# Tuning a minibinder against an Hpt domain

Our target was an Hpt domain-containing protein from Roseobacteraceae.

Target sequence: MCRQISRSPLQRLLVAIGGGRDDLDELRSEYLSMAPELVQRLIGAHARGDLETLRITAHELKYNARDFGAEDLADLCEALERRARQGADIDRGELDKIAAAEENARVLLARLDLSDV

Starting binder: DDKILEKLMEVLKLIEALIEIVEGGDSEGSSEDIEDAPDEARDDFRELIDEVVSSSGSGSDSSITKAISKLVKEIAKKFMEYDRIQSEKLENN

This is the structural model for those sequences.
Amino acid sequence: MCRQISRSPLQRLLVAIGGGRDDLDELRSEYLSMAPELVQRLIGAHARGDLETLRITAHELKYNARDFGAEDLADLCEALERRARQGADIDRGELDKIAAAEENARVLLARLDLSDV
Amino acid sequence: DDKILEKLMEVLKLIEALIEIVEGGDSEGSSEDIEDAPDEARDDFRELIDEVVSSSGSGSDSSITKAISKLVKEIAKKFMEYDRIQSEKLENN
Repeated sequence: MCRQISRSPLQRLLVAIGGGRDDLDELRSEYLSMAPELVQRLIGAHARGDLETLRITAHELKYNARDFGAEDLADLCEALERRARQGADIDRGELDKIAAAEENARVLLARLDLSDV
Repeated sequence: DDKILEKLMEVLKLIEALIEIVEGGDSEGSSEDIEDAPDEARDDFRELIDEVVSSSGSGSDSSITKAISKLVKEIAKKFMEYDRIQSEKLENN
């Protein structure tokens, strides 16, 4: 089943920051700017065989994706992080899945009406 | 609630220190040290968010509650700042 954007993490964050949807939008904007950069760093690290950078970047993207409800992306990043930590071979197709999941989450999150959160 | 505020202030100080370390180029740790300290701070922050959400059932806000909300927002921004800088520094090495 396709997971879109889980609203529960956003609702929790909204409550924690005092209910200001403008504040939540500001945090969303920072995520939307950062996530594509991290995906490009994953791709570059993989191409260089730099497993340490790959692992750390996957770790960072995993946490940020979960905070904004992009659970499919976060799950893919967690699997990538685990494989990199174990020294396993990492298929380019796994990175392609992450890039596609990030793009999908980015579009859905940007369209999400925060008044509905 | 005073305790939640104190713990959030501690998390903020920690993430600010981590940012200064990576920005200053005084990298002294292994990759384990880089991962462990931010992860511990991130876990502490998430637990504190859970505590803030659990305690927000009352309808009346105080100046402490407003300070907590401001800190949560600031800390969230600091973690994203740290993640961006750390990844950028590793890529440029």

All structures and binding outcomes here were computed, not measured.

## Along the two contact helices

The first candidate changed binder arginine 42 to methionine and lysine 77 to aspartate. Arg42 had rested on target Tyr63, while Lys77 touched target Leu27 and salt-bridged Glu26. The predicted effect was strongly unfavorable for binding. No reliable complex emerged; aspartate may have repelled Glu26, but either mutation could have been responsible.

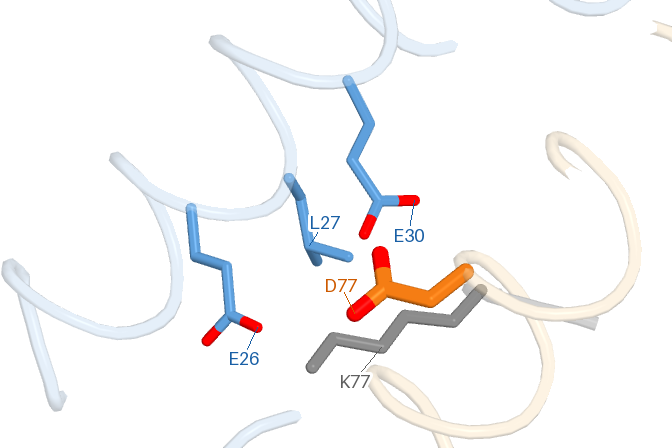
Lysine 77 to aspartate, overlaid on the earlier pose, with the old side chain gray, the new orange, and target Glu26, Leu27 and Glu30 blue. Throughout, dashed lines are the polar contacts of just the one model drawn; the text counts only contacts that most of the models share.

Next came serine 69 to alanine, against target Ile17, and glutamate 91 to alanine, at a salt bridge with target Arg41. With both in place, the binder was predicted to bind better, and it became the baseline, our best design so far. Each alanine still touched the same partner, and binder Leu90 reached target Thr53. The bridge was apparently dispensable, and alanine may have suited the nonpolar Ile17.

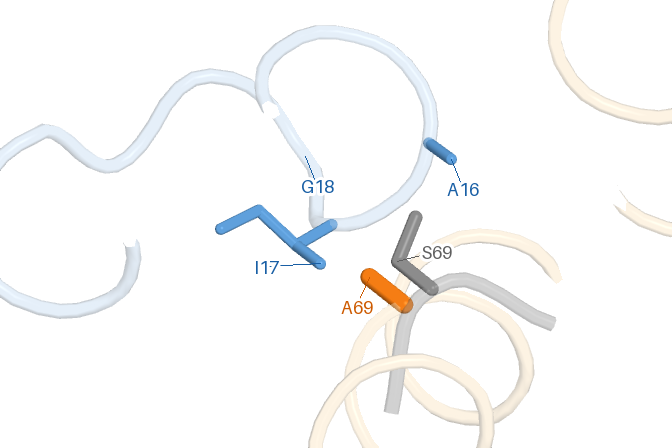
Serine 69 to alanine beside target Ala16, Ile17 and Gly18.

Valine 53 to arginine arrived with methionine 80 to isoleucine. Val53 had touched target Arg12 and Val15; Met80 spanned target Leu27, Glu30, Tyr31, Met34 and Phe68. The pair was a large setback for modelled binding. Arg53 put positive charge beside Arg12, and Ile80 lost Leu27 and Tyr31, both plausible costs.

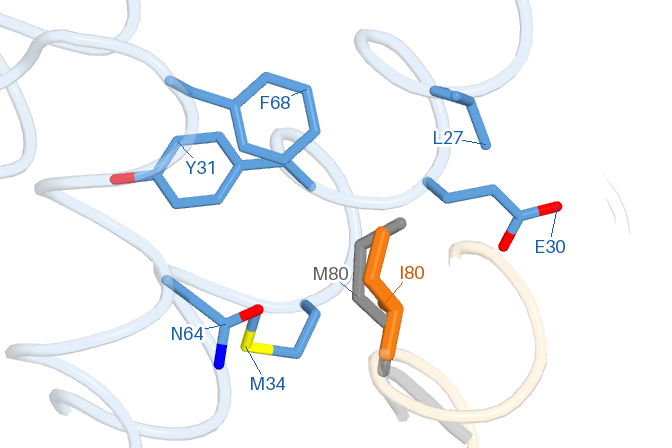
Methionine 80 to isoleucine among target Leu27, Tyr31, Met34 and Phe68.

Alanine 76 to glutamine altered a residue lying against target Leu27. Predicted affinity improved over the baseline, and the mutation was kept. Gln76 retained Leu27 and hydrogen-bonded to target Asp67. That longer, polar reach probably outweighed a hydrogen bond lost between binder Arg46 and the backbone of target Tyr63.

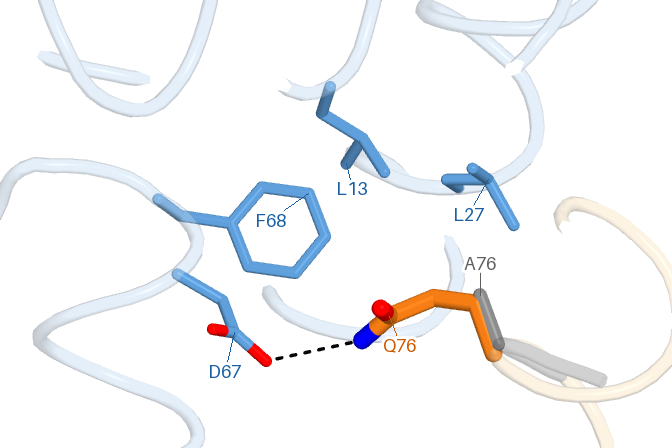
Alanine 76 to glutamine near target Leu27 and Asp67.

## Around the target's charged surface

Aspartate 39 to leucine and aspartate 50 to serine replaced residues that had hydrogen-bonded to target His59 and salt-bridged target Arg12, respectively. Computed affinity afterward was sharply reduced. Leu39 merely leaned on His59, Ser50 offered Arg12 an uncharged hydrogen bond, and binder Met80 lost target Phe68. Weaker polar pairing was a likely cause.

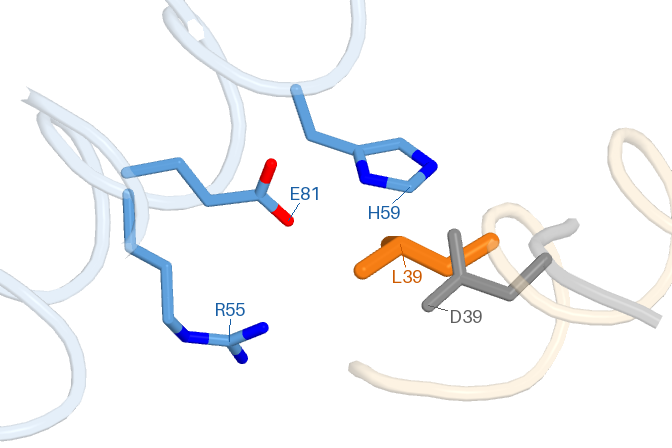
Aspartate 39 to leucine near target Arg55 and His59.

Then came lysine 73 to phenylalanine. The lysine had lain along target Ile17 and Leu27, bridging to Asp23 and Glu26. The mutation seemed not to matter for predicted binding, and the baseline stood. The ring touched the same residues, so its packing perhaps compensated for the salt bridges.

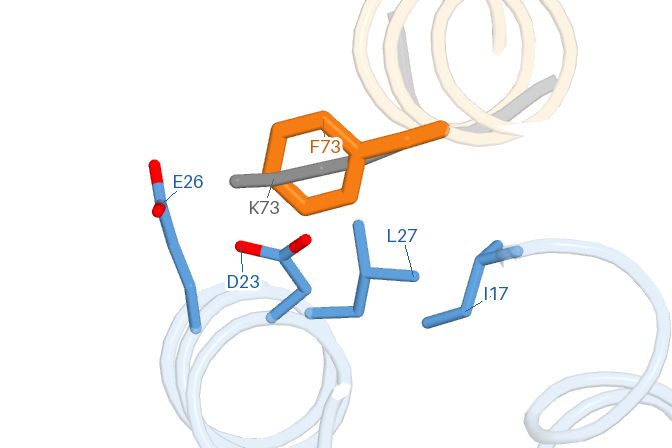
Lysine 73 to phenylalanine against target Ile17, Asp23, Glu26 and Leu27.

Another candidate combined valine 53 to tryptophan, lysine 73 to histidine and methionine 80 to valine. Val53 had touched target Arg12, Val15 and Ala16, Lys73 held its acidic partners, and Met80 covered the patch around target Met34. The expected effect on binding was strongly unfavorable. With no trustworthy pose, contacts could not explain why.

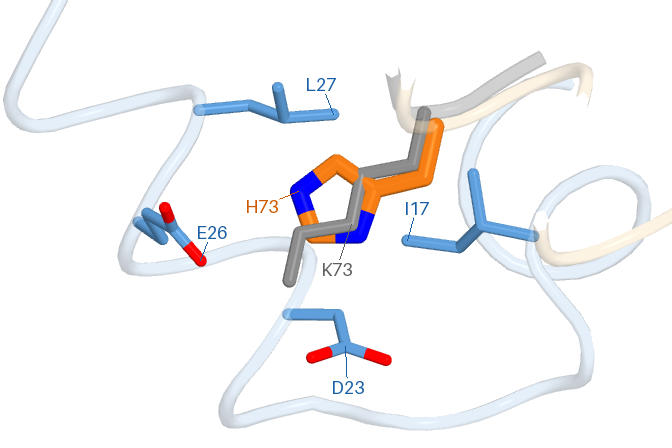
Lysine 73 to histidine with target Ile17, Asp23, Glu26 and Leu27.

Aspartate 50 to glutamate, alanine 69 to valine and leucine 90 to phenylalanine enlarged residues touching target Arg12, Ile17 and Thr53, respectively. With these in place, the binder was expected to bind much worse. Glu50 kept the salt bridge and the other two touched more of the target, but binder Arg46 and Ile49 lost contact with Arg12. Extra bulk may have disturbed the fit.

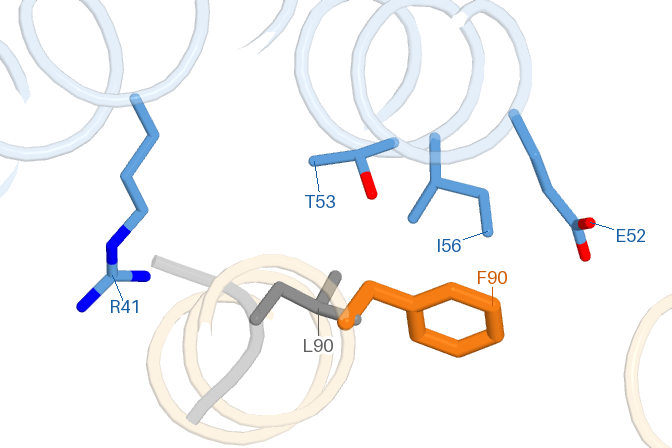
Leucine 90 to phenylalanine near target Glu52, Thr53 and Ile56.

Glycine 29 to tyrosine and arginine 46 to tyrosine then accompanied lysine 73 to phenylalanine. Gly29 had sat in a loop without a lasting partner, and Lys73 still bridged target Asp23 and Glu26. Arg46 touched target Tyr63 and salt-bridged Asp67, but lay near the target's positive Arg12.

Introduced into this binder, the trio improved predicted binding and was carried forward. Tyr46 packed against Tyr63 and hydrogen-bonded to Asp67, Phe73 covered the lysine's old site, and Tyr29 found no steady partner. Since Phe73 alone had been neutral, relief of repulsion at position 46 was a plausible reason, though it was never isolated.

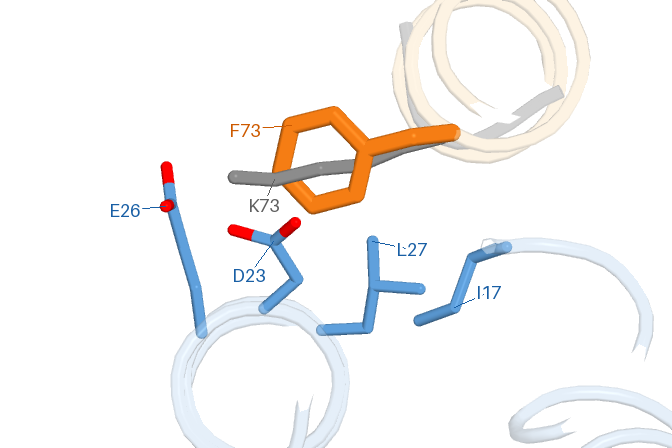
Lysine 73 to phenylalanine amid target Ile17, Asp23, Glu26 and Leu27.

## The helix ends and the central patch

The next mutations were glutamate 35 to phenylalanine, aspartate 83 to glutamate and alanine 91 to tyrosine. Glu35 had salt-bridged target Arg55, Asp83 touched target Glu60 and hydrogen-bonded to Asn64, and Ala91 grazed target Arg48 and Thr53. Predicted affinity showed no real departure from the baseline, which stayed. Phe35 disengaged, Glu83 kept both partners, and Tyr91 spread over target Arg41, Gly44, Arg48 and Thr53. Gains and losses may have cancelled.

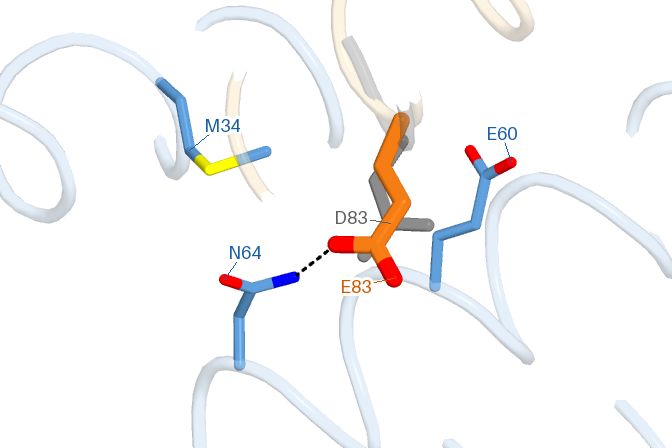
Aspartate 83 to glutamate near target Met34, Glu60 and Asn64.

Serine 56 to phenylalanine came with methionine 80 to valine and alanine 91 to aspartate. Ser56 had only brushed target Val15, and Ala91 was similarly peripheral, whereas Met80 touched target Glu30, Tyr31, Met34 and Phe68. Modelled affinity was greatly reduced. Phe56 settled on target Val15 and Ala16, but Asp91 had no stable contact, Val80 lost both aromatic partners, and binder Tyr46 lost its hydrogen bond to target Asp67. Valine may have been too short, though the blame could be shared.

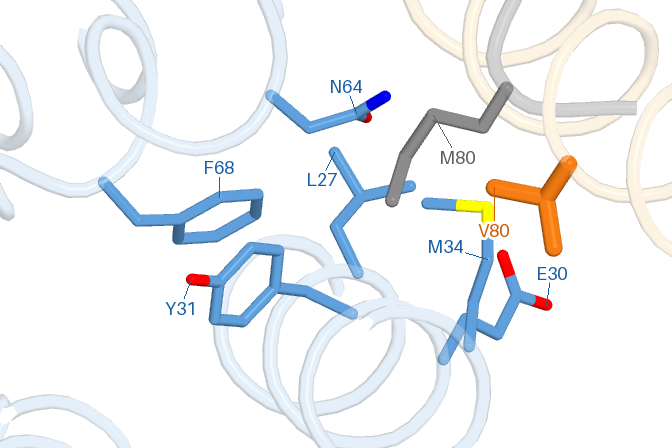
Methionine 80 to valine among target Glu30, Tyr31, Met34 and Phe68.

Serine 31 to alanine changed a residue with no consistent target contact. It appeared to make little difference to computed binding and was not retained. Ala31 met target Glu52 and Ile56, presumably burying too little surface to matter.

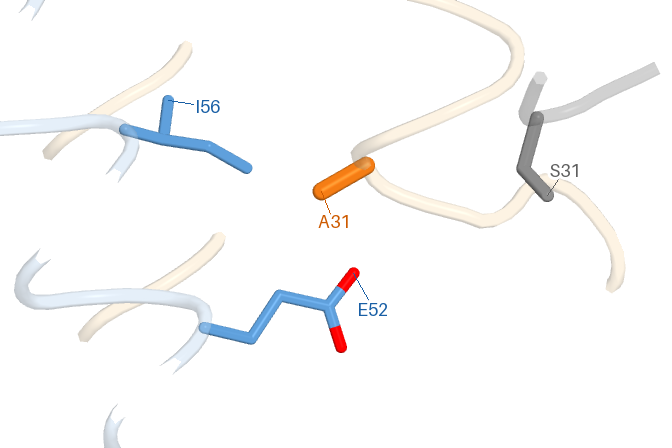
Serine 31 to alanine near target Glu52 and Ile56, with the old binder overlaid on the new pose.

## Around target Glu60 and Tyr63

Arginine 42 to leucine revisited the residue resting on target Tyr63. Its predicted effect was strongly unfavorable for binding, and the binder could not be placed reliably. Together with the earlier methionine candidate, this suggested that nonpolar packing was insufficient here, perhaps because arginine's flat, charged tip suits an aromatic ring with acidic neighbors.

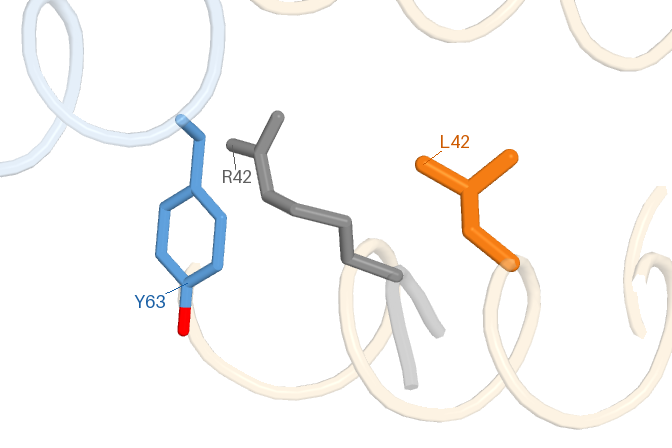
Arginine 42 to leucine beside target Tyr63, overlaid on the earlier pose.

Proline 38 to alanine joined glutamine 86 to phenylalanine and serine 87 to threonine. Pro38 had lacked a steady partner, Gln86 touched target Ile56, and Ser87 touched target Thr57 while hydrogen-bonding to Arg41 and Glu60. With these in place, the binder was predicted to bind better, and it became the baseline.

Phe86 stayed on Ile56. Thr87 kept the Arg41 bond and nestled against target Leu38, Thr57 and Glu60, while binder Arg42 gained a salt bridge to Glu60. Better nonpolar packing could have helped, as could a more regular helix with Ala38, which itself made no lasting contact.

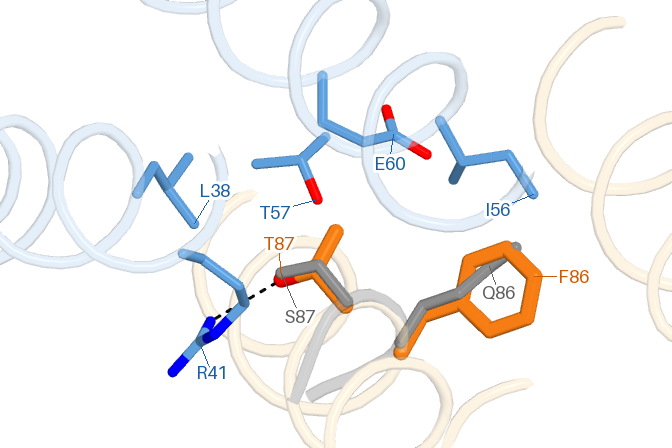
Serine 87 to threonine and glutamine 86 to phenylalanine near target Leu38, Arg41, Ile56, Thr57 and Glu60.

## From target Arg12 to Met34

Isoleucine 49 to valine and valine 52 to threonine altered residues against target Arg12 and Ala16, respectively. Together they were a neutral change for modelled binding, and neither was kept. Both contacts survived, suggesting tolerance for similar shapes.

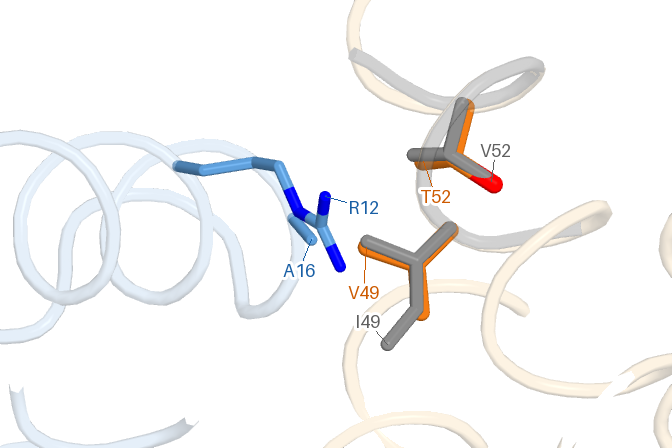
Isoleucine 49 to valine and valine 52 to threonine beside target Arg12 and Ala16.

Phenylalanine 73 to glutamine was paired with methionine 80 to isoleucine. Phe73 had covered target Ile17, Asp23, Glu26 and Leu27, and Met80 the patch around target Met34. Predicted affinity stayed level with the baseline, which remained in place. Gln73 lost Ile17 but hydrogen-bonded to Glu26 and the Asp23 backbone; Ile80 lost target Tyr31 but held Phe68. Isoleucine was thus tolerable here, hinting that Arg53 or the different background explained the earlier drop.

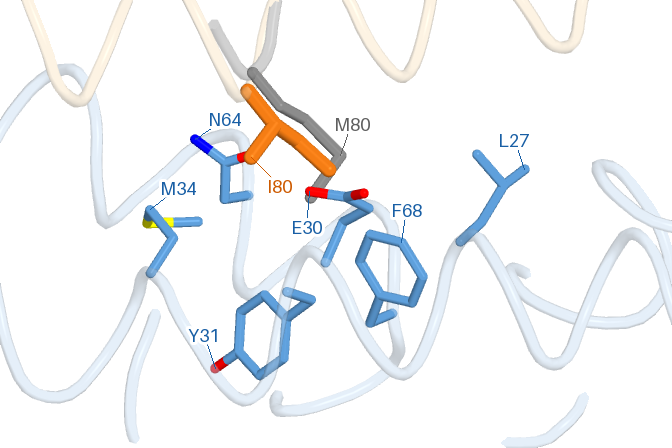
Methionine 80 to isoleucine near target Glu30, Tyr31, Met34 and Phe68.

## The whole interface

The best design came from the fourteenth candidate and was predicted to bind far better than the start. It had acquired Tyr29, Ala38, Tyr46, Ala69, Phe73, Gln76, Phe86, Thr87 and Ala91.

Final binder: DDKILEKLMEVLKLIEALIEIVEGGDSEYSSEDIEDAADEARDDFYELIDEVVSSSGSGSDSSITKAIAKLVFEIQKKFMEYDRIFTEKLANN

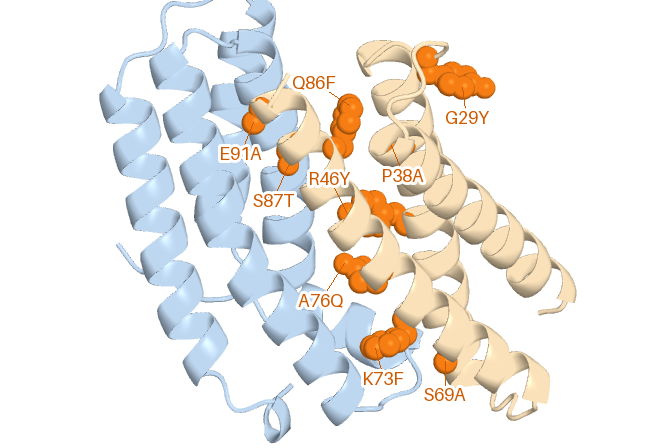
The final complex, with the target pale blue, the binder pale orange and mutated side chains as orange spheres.

So what did this target want? The clearest predictions favored binder Arg42 against target Tyr63 and binder Gln76 reaching target Asp67. Combined mutations supported a binder with Tyr46 also bonding to that aspartate, a nonpolar residue at 80 long enough to reach target Phe68, a small one at 69, and Phe86 and Thr87 around target Ile56 and Leu38. They also favored keeping binder Asp39, Asp50 and Lys77 opposite target His59, Arg12 and Glu26. Binder position 73 accepted lysine, phenylalanine or glutamine.

The predictions disfavored a nonpolar replacement at binder position 42 and, less certainly, valine at 80, an acid at 77, and arginine or tryptophan at 53. Extra contacts alone did not reliably improve predicted binding.